Interviewer: The binder covers a sheet of strands and neighbouring loops on a bacterial SnoaL-like domain-containing protein, where isoleucines and a tyrosine lie among polar and charged residues.

The target is: MNTTTRTEMPTPVARYFTGMNALDGDAMAAAFAEDGMVNDIRREFLGRDAIRRWAEEESVAAKVVVTRFVQARAHHGDWIADVEVDGEYDKTGLPDPLVLTFYFSLDGDEVSRLIIIGNRPDEPES

The starting helical minibinder is: MSKRETEEKMMNFLDNMYEILKDRMSEEEFYKYTFRLLKRSYPDATDEEIKEVMRLFREYIEALNQ

Computed backbone of the complex, before any changes:
Amino acid sequence: MNTTTRTEMPTPVARYFTGMNALDGDAMAAAFAEDGMVNDIRREFLGRDAIRRWAEEESVAAKVVVTRFVQARAHHGDWIADVEVDGEYDKTGLPDPLVLTFYFSLDGDEVSRLIIIGNRPDEPES
Amino acid sequence: MSKRETEEKMMNFLDNMYEILKDRMSEEEFYKYTFRLLKRSYPDATDEEIKEVMRLFREYIEALNQ
Repeated sequence: MNTTTRTEMPTPVARYFTGMNALDGDAMAAAFAEDGMVNDIRREFLGRDAIRRWAEEESVAAKVVVTRFVQARAHHGDWIADVEVDGEYDKTGLPDPLVLTFYFSLDGDEVSRLIIIGNRPDEPES
Repeated sequence: MSKRETEEKMMNFLDNMYEILKDRMSEEEFYKYTFRLLKRSYPDATDEEIKEVMRLFREYIEALNQ
């Protein structure tokens, strides 16, 4: 049984999530264009080298993995996925399960921009 | 990339972000946040060009809600 999220997932998106679940920061960063960017809850990481460092320090170090793909869709050539994640981070004050939205902007076979958005209405303080 | 193509990409970005954020933040917060992201994504665009796209997007959303 295939879902829309698994069967139709663009190659660079699949590369990113496969790297994430393998705890492989180099693989996660390799999904991006050389001048790609990540916006992780208002923090910005510009360029593949900065993205690799972010992936290692924020995702791999805490052993963050996707535990369930909740839903996803293609829209305007981009990919939007809601995913449940888990890891070895401090869970105090976080929702359980933790659901994040990953918005992948794509340029050919590469991610040009990834924006990660939390689903708690009051979590991102301005 | 032409000015028209850039504006279309900005509109598509706003539409995708609206789908994500319409029930998660206020209209004011939405446009402030997406303005910052568009400036980063399109560094050759002026503030006025981005604001014009946002005005067109707001009109588009208003038309959908009629």

How should we read the outcomes?

Designer: Every structure and outcome reflects a model's prediction, not a laboratory measurement.

Interviewer: The first trial gives the binder proline in place of Asp15, lysine in place of Leu21 and alanine in place of Ser41. The originals touch target His76, Ile117 and Arg113, respectively.

Designer: It ranks far worse than the start, with no reliable placement on the target. Proline may disrupt the first helix, while lysine brings charge to a hydrophobic contact.

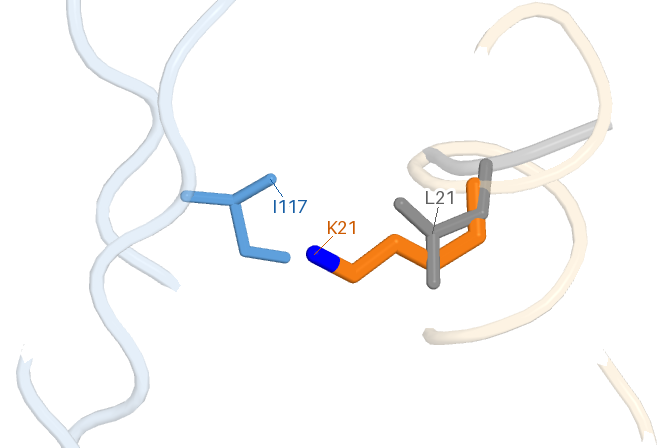
Lysine (orange) in place of binder Leu21 (gray), overlaid on the earlier pose near target Ile117 (blue). Throughout, dashed lines are the polar contacts of just the one model drawn; the discussion ignores those that don't recur across predictions.

Interviewer: What about tyrosine in place of Phe13, serine in place of Arg24 and tyrosine in place of Arg40?

Designer: Phe13 rests against target Tyr103, Arg113 and Ile115; Arg24, in a loop, hydrogen-bonds to target Thr101 and Asn119; Arg40 pairs with target Glu44. Predicted binding is far weaker, and the pose uncertain. Serine is probably too short for the loop's bonds.

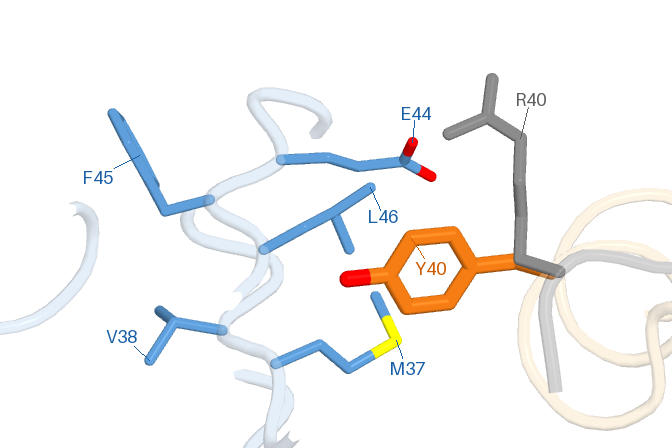
Tyrosine in place of Arg40, overlaid on the earlier pose near target Met37, Glu44 and Leu46.

Interviewer: And arginine in place of Glu19, tryptophan in place of Ile20 and glutamine in place of Arg24?

Designer: Glu19 forms a salt bridge with target Arg73, and Ile20 nestles among target Ile80, Thr101, Tyr103 and Ile117. This ranks far worse, without a dependable pose. Tryptophan may be too bulky, and arginine could repel Arg73.

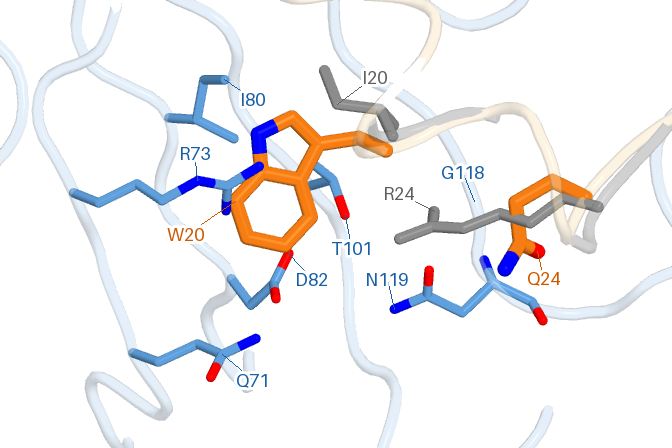
Tryptophan and glutamine at binder positions 20 and 24, overlaid near target Ile80, Thr101 and Asn119.

Interviewer: Next come isoleucine in place of Phe13, glutamine in place of Asp15 and glutamine in place of Ser41, whose target partners include Tyr103, His76 and Arg113.

Designer: By the model, it is far less likely to bind, and no clear arrangement emerges. Losing the aromatic ring may loosen the packing.

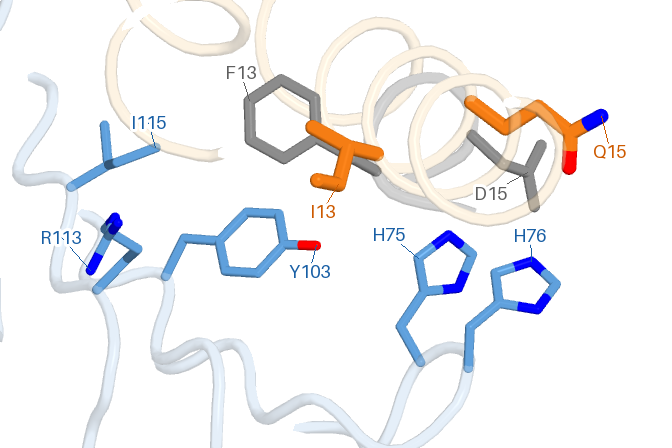
Isoleucine and glutamine at binder positions 13 and 15, with target His76, Tyr103 and Ile115.

Interviewer: What of leucine in place of Glu19, glutamine in place of Arg36 and threonine in place of Arg40? That removes salt bridges to target Arg73 and Glu44; Arg36 only grazes Glu44.

Designer: It ranks far better and becomes the best design so far. Leu19 lies against target Arg73 and His75. Thr40, on the second helix, hydrogen-bonds to target Glu44 and touches Met37 and Leu46, though binder Tyr33 loses its bond to target Asn39. Added packing may outweigh the salt bridges, but no change is isolated.

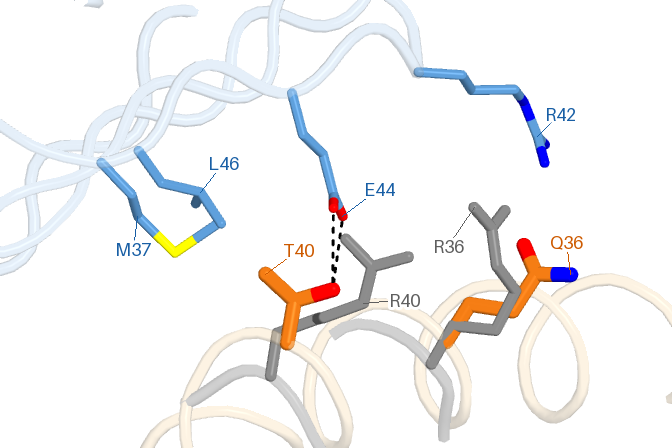
Threonine and glutamine at binder positions 40 and 36, with target Met37, Glu44 and Leu46.

Interviewer: Building on that, how about histidine in place of Asn16, phenylalanine in place of Ile20 and asparagine in place of Ser41?

Designer: Asn16 hydrogen-bonds to target His75, Asp78 and Tyr103, beside the patch under binder Ile20. A far weaker binder is expected, with no settled pose. Larger side chains plausibly crowd this closely fitted region.

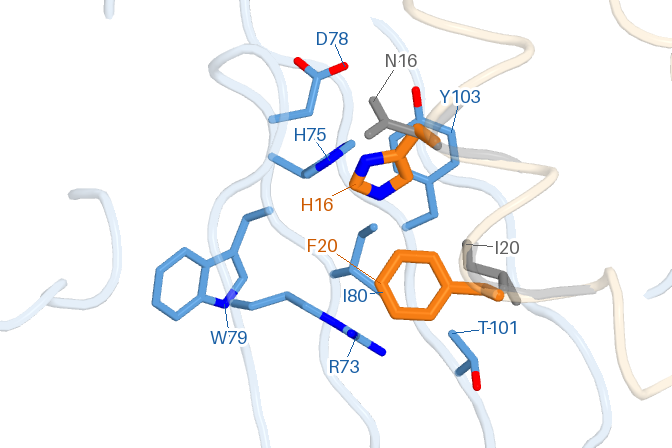
Histidine and phenylalanine at binder positions 16 and 20, overlaid near target His75, Ile80 and Tyr103.

Interviewer: And threonine in place of Asp15, leucine in place of Met17 and phenylalanine in place of Arg24? Met17 touches target Tyr103, Ile115 and Ile117.

Designer: That ranks far worse and cannot be placed reliably. Phenylalanine cannot make the arginine's hydrogen bonds, which may contribute.

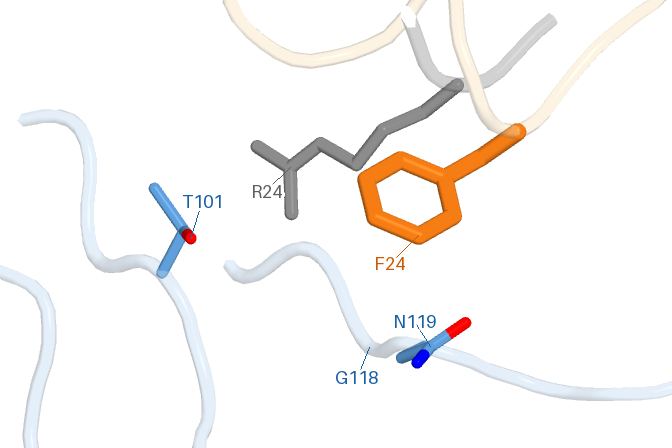
Phenylalanine in place of Arg24, with target Thr101, Gly118 and Asn119.

Interviewer: At those same contacts, what about glutamate in place of Asp15, aspartate in place of Met17 and histidine in place of Arg24?

Designer: The model finds binding far less likely and the pose unclear. Aspartate's charge probably suits the hydrophobic patch poorly.

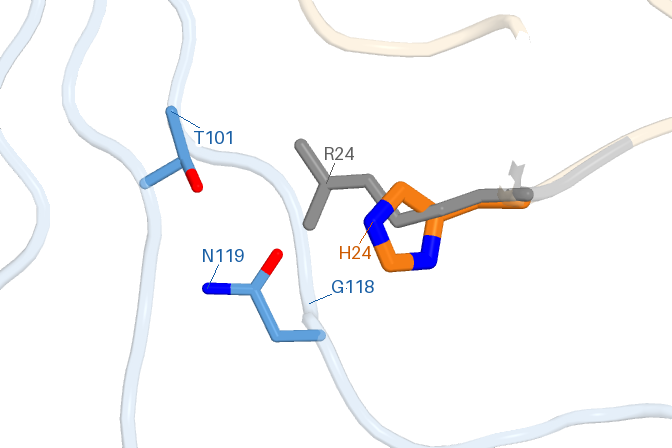
Histidine in place of Arg24, overlaid on the earlier pose near target Thr101 and Asn119.

Interviewer: Now take alanine in place of Asn12, histidine in place of Met17 and glutamine in place of Leu37.

Designer: Asn12 hydrogen-bonds to target His76, and Leu37 leans on target Asn39 and Ile115. The variant ranks far worse, with no trustworthy pose. Removing a hydrogen bond and making two hydrophobic contacts more polar could each hurt.

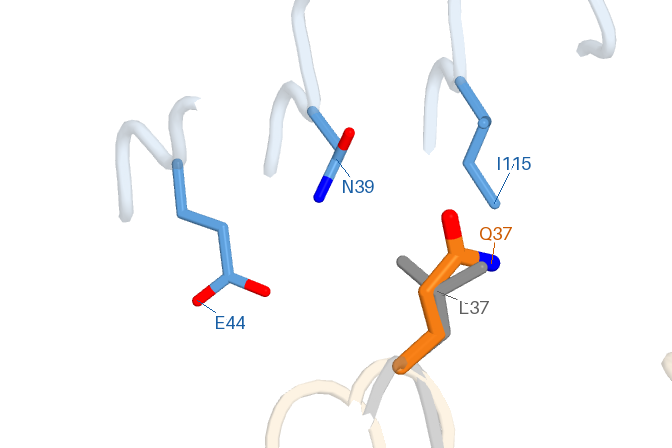
Glutamine in place of Leu37, overlaid on the earlier pose near target Asn39 and Ile115.

Interviewer: What about glutamine in place of Asn12, tyrosine in place of Asn16 and tyrosine in place of Arg24? All three originals hydrogen-bond to the target.

Designer: Expected binding is far weaker, and the placement unresolved. The bulky rings probably cannot reproduce that bonding geometry.

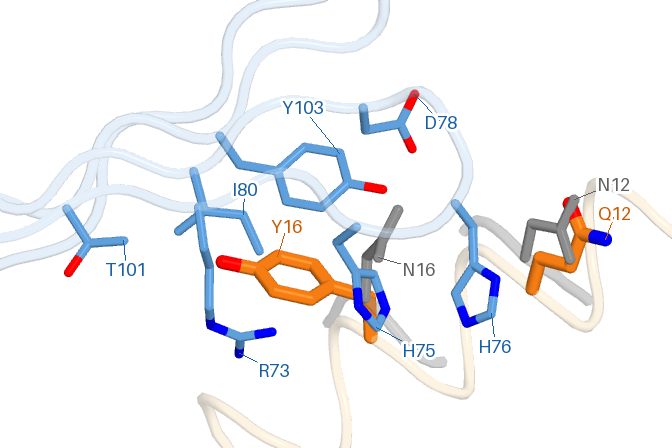
Tyrosine and glutamine at binder positions 16 and 12, with target His75, His76 and Tyr103.

Interviewer: And isoleucine in place of Leu19, methionine in place of Tyr33 and threonine in place of Ser41? The originals touch target Arg73, Arg42 and Arg113, respectively.

Designer: It ranks far worse. Without a credible pose, contacts cannot explain it, though isoleucine and threonine branch near the backbone, which helices tend to disfavor.

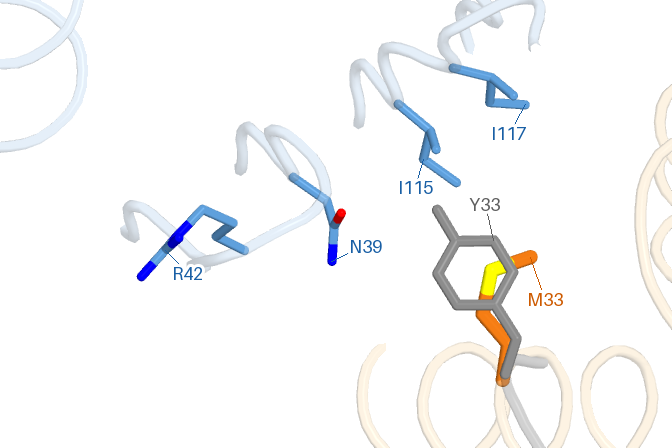
Methionine in place of Tyr33, with target Asn39 and Arg42.

Interviewer: Next are leucine in place of Thr6, leucine in place of Met17 and lysine in place of Arg58. Only Met17 steadily touches the target, around Tyr103.

Designer: This ranks better, and all three carry forward. Leu17 touches only target Tyr103. Binder Ser41 gains a backbone hydrogen bond to target Arg113, while binder Phe13 and Thr40 lose some packing. The contacts leave the gain unexplained; leucine may stabilize the helix. Since Leu17 is tolerated here, its earlier setback probably reflects the accompanying changes.

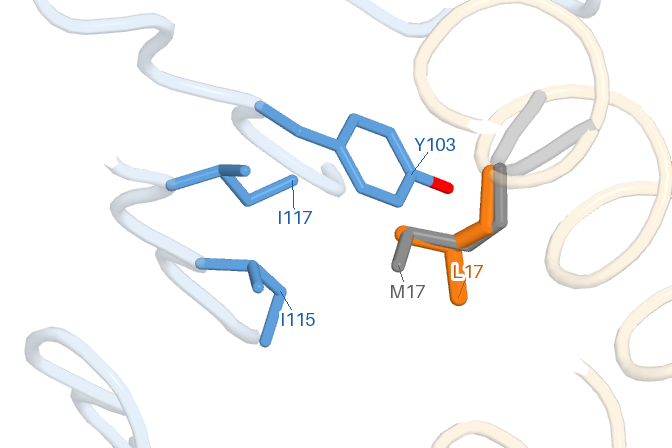
Leucine in place of Met17, with target Tyr103, Ile115 and Ile117.

Interviewer: What follows from isoleucine in place of each of Leu21, Arg24 and Glu29? Leu21 touches target Ile117, Arg24 bonds to target Thr101 and Asn119, and Glu29 pairs with target Arg42.

Designer: A far weaker binder is predicted. Ile21 keeps its contact, but Ile24 and Ile29 merely brush the target. The lost polar interactions are the likely cost.

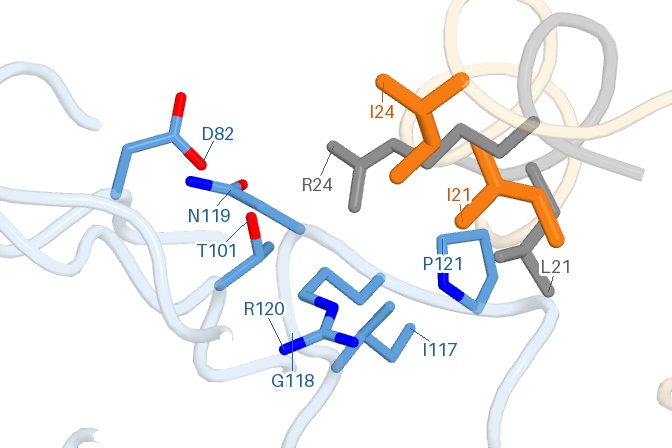
Isoleucines at binder positions 21 and 24, with target Thr101, Ile117 and Pro121.

Interviewer: And glutamine in place of Glu8, glycine in place of Glu29 and lysine in place of Leu56? Only Glu29 has a steady partner, target Arg42.

Designer: By the model, this is more likely to bind, and it becomes the best design so far. No new residue makes steady contact, although binder Asn16 gains packing against target His75. The cause is unclear, but the salt bridge looks dispensable, pointing toward binder Arg24 in the previous trial.

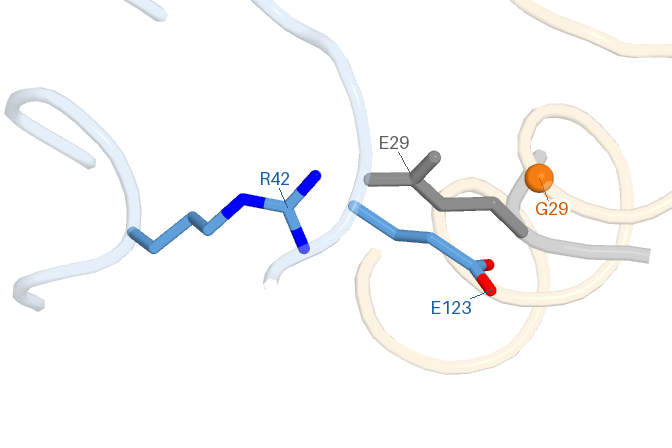
Glycine in place of Glu29, with target Arg42 and Glu123.

Interviewer: How about tyrosine in place of Asn12, methionine in place of Leu19 and aspartate in place of Thr40? Their target partners are His76, Arg73 with His75, and Glu44.

Designer: It ranks far worse. Tyr12 touches target His76 without hydrogen bonding, Met19 loses target Arg73, and Asp40 brings negative charge beside target Glu44, probably repelling it.

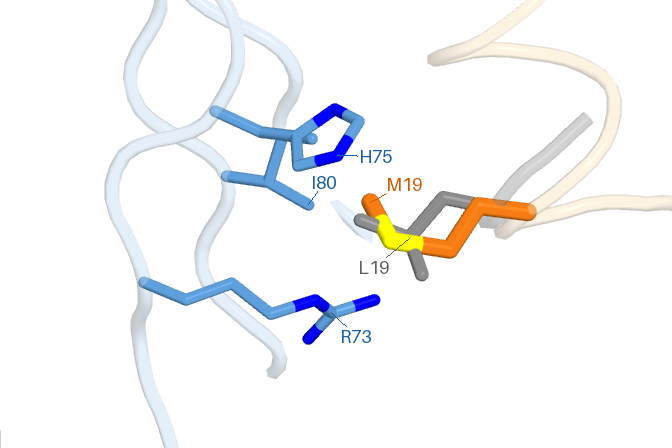
Methionine in place of Leu19, with target Arg73, His75 and Ile80.

Interviewer: And arginine in place of Ile20, alanine in place of Leu21 and aspartate in place of Glu28? The first two share target Ile117; Glu28 has no steady partner.

Designer: Modelled binding is far weaker, with no convincing pose. Burying charge while shrinking its neighbour probably undermines the hydrophobic packing.

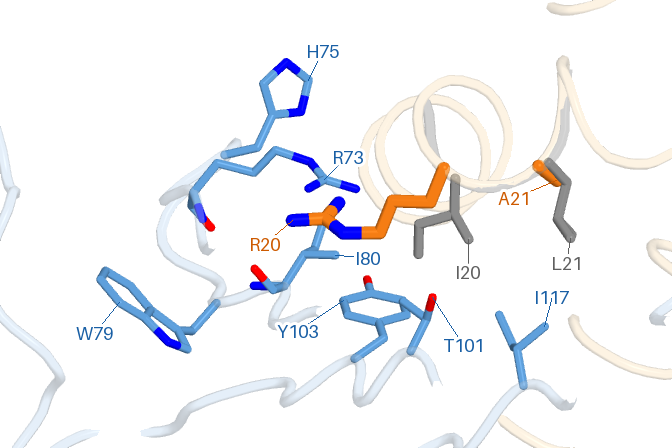
Arginine and alanine at binder positions 20 and 21, overlaid near target Ile80, Tyr103 and Ile117.

Interviewer: Which design is best overall?

Designer: The fourteenth trial's, which ranks far better than the start and has a confidently predicted interface. It carries Leu6, Gln8, Leu17, Leu19, Gly29, Gln36, Thr40, Lys56 and Lys58.

Its sequence is: MSKRELEQKMMNFLDNLYLILKDRMSEEGFYKYTFQLLKTSYPDATDEEIKEVMRKFKEYIEALNQ

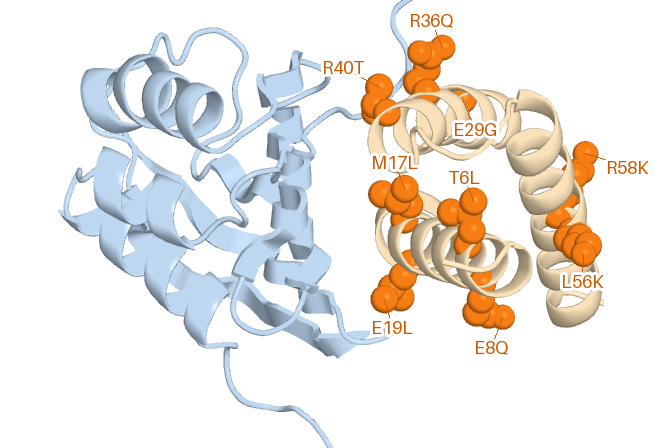
The final complex, with the target pale blue, the binder pale orange and changed side chains as orange spheres.

Interviewer: What does this target want from a binder?

Designer: Changes come in threes, so individual preferences are inferences. The predictions favor a hydrophobic helix face, with binder Phe13, Leu17, Ile20 and Leu21 covering target Ile80, Tyr103, Ile115 and Ile117, flanked by binder Leu19, Tyr33 and Leu37.

They also favor well-fitted hydrogen bonds from binder to target: Asn12 and Asp15 to His76; Asn16 to His75, Asp78 and Tyr103; the long Arg24 to Thr101 and the Gly118 backbone; Thr40 to Glu44; and the Ser41 backbone to Arg113.

They argue against replacing binder Arg24, and against rings at binder positions 16 and 20, charge on the hydrophobic face, proline within the first helix and an acid facing target Glu44.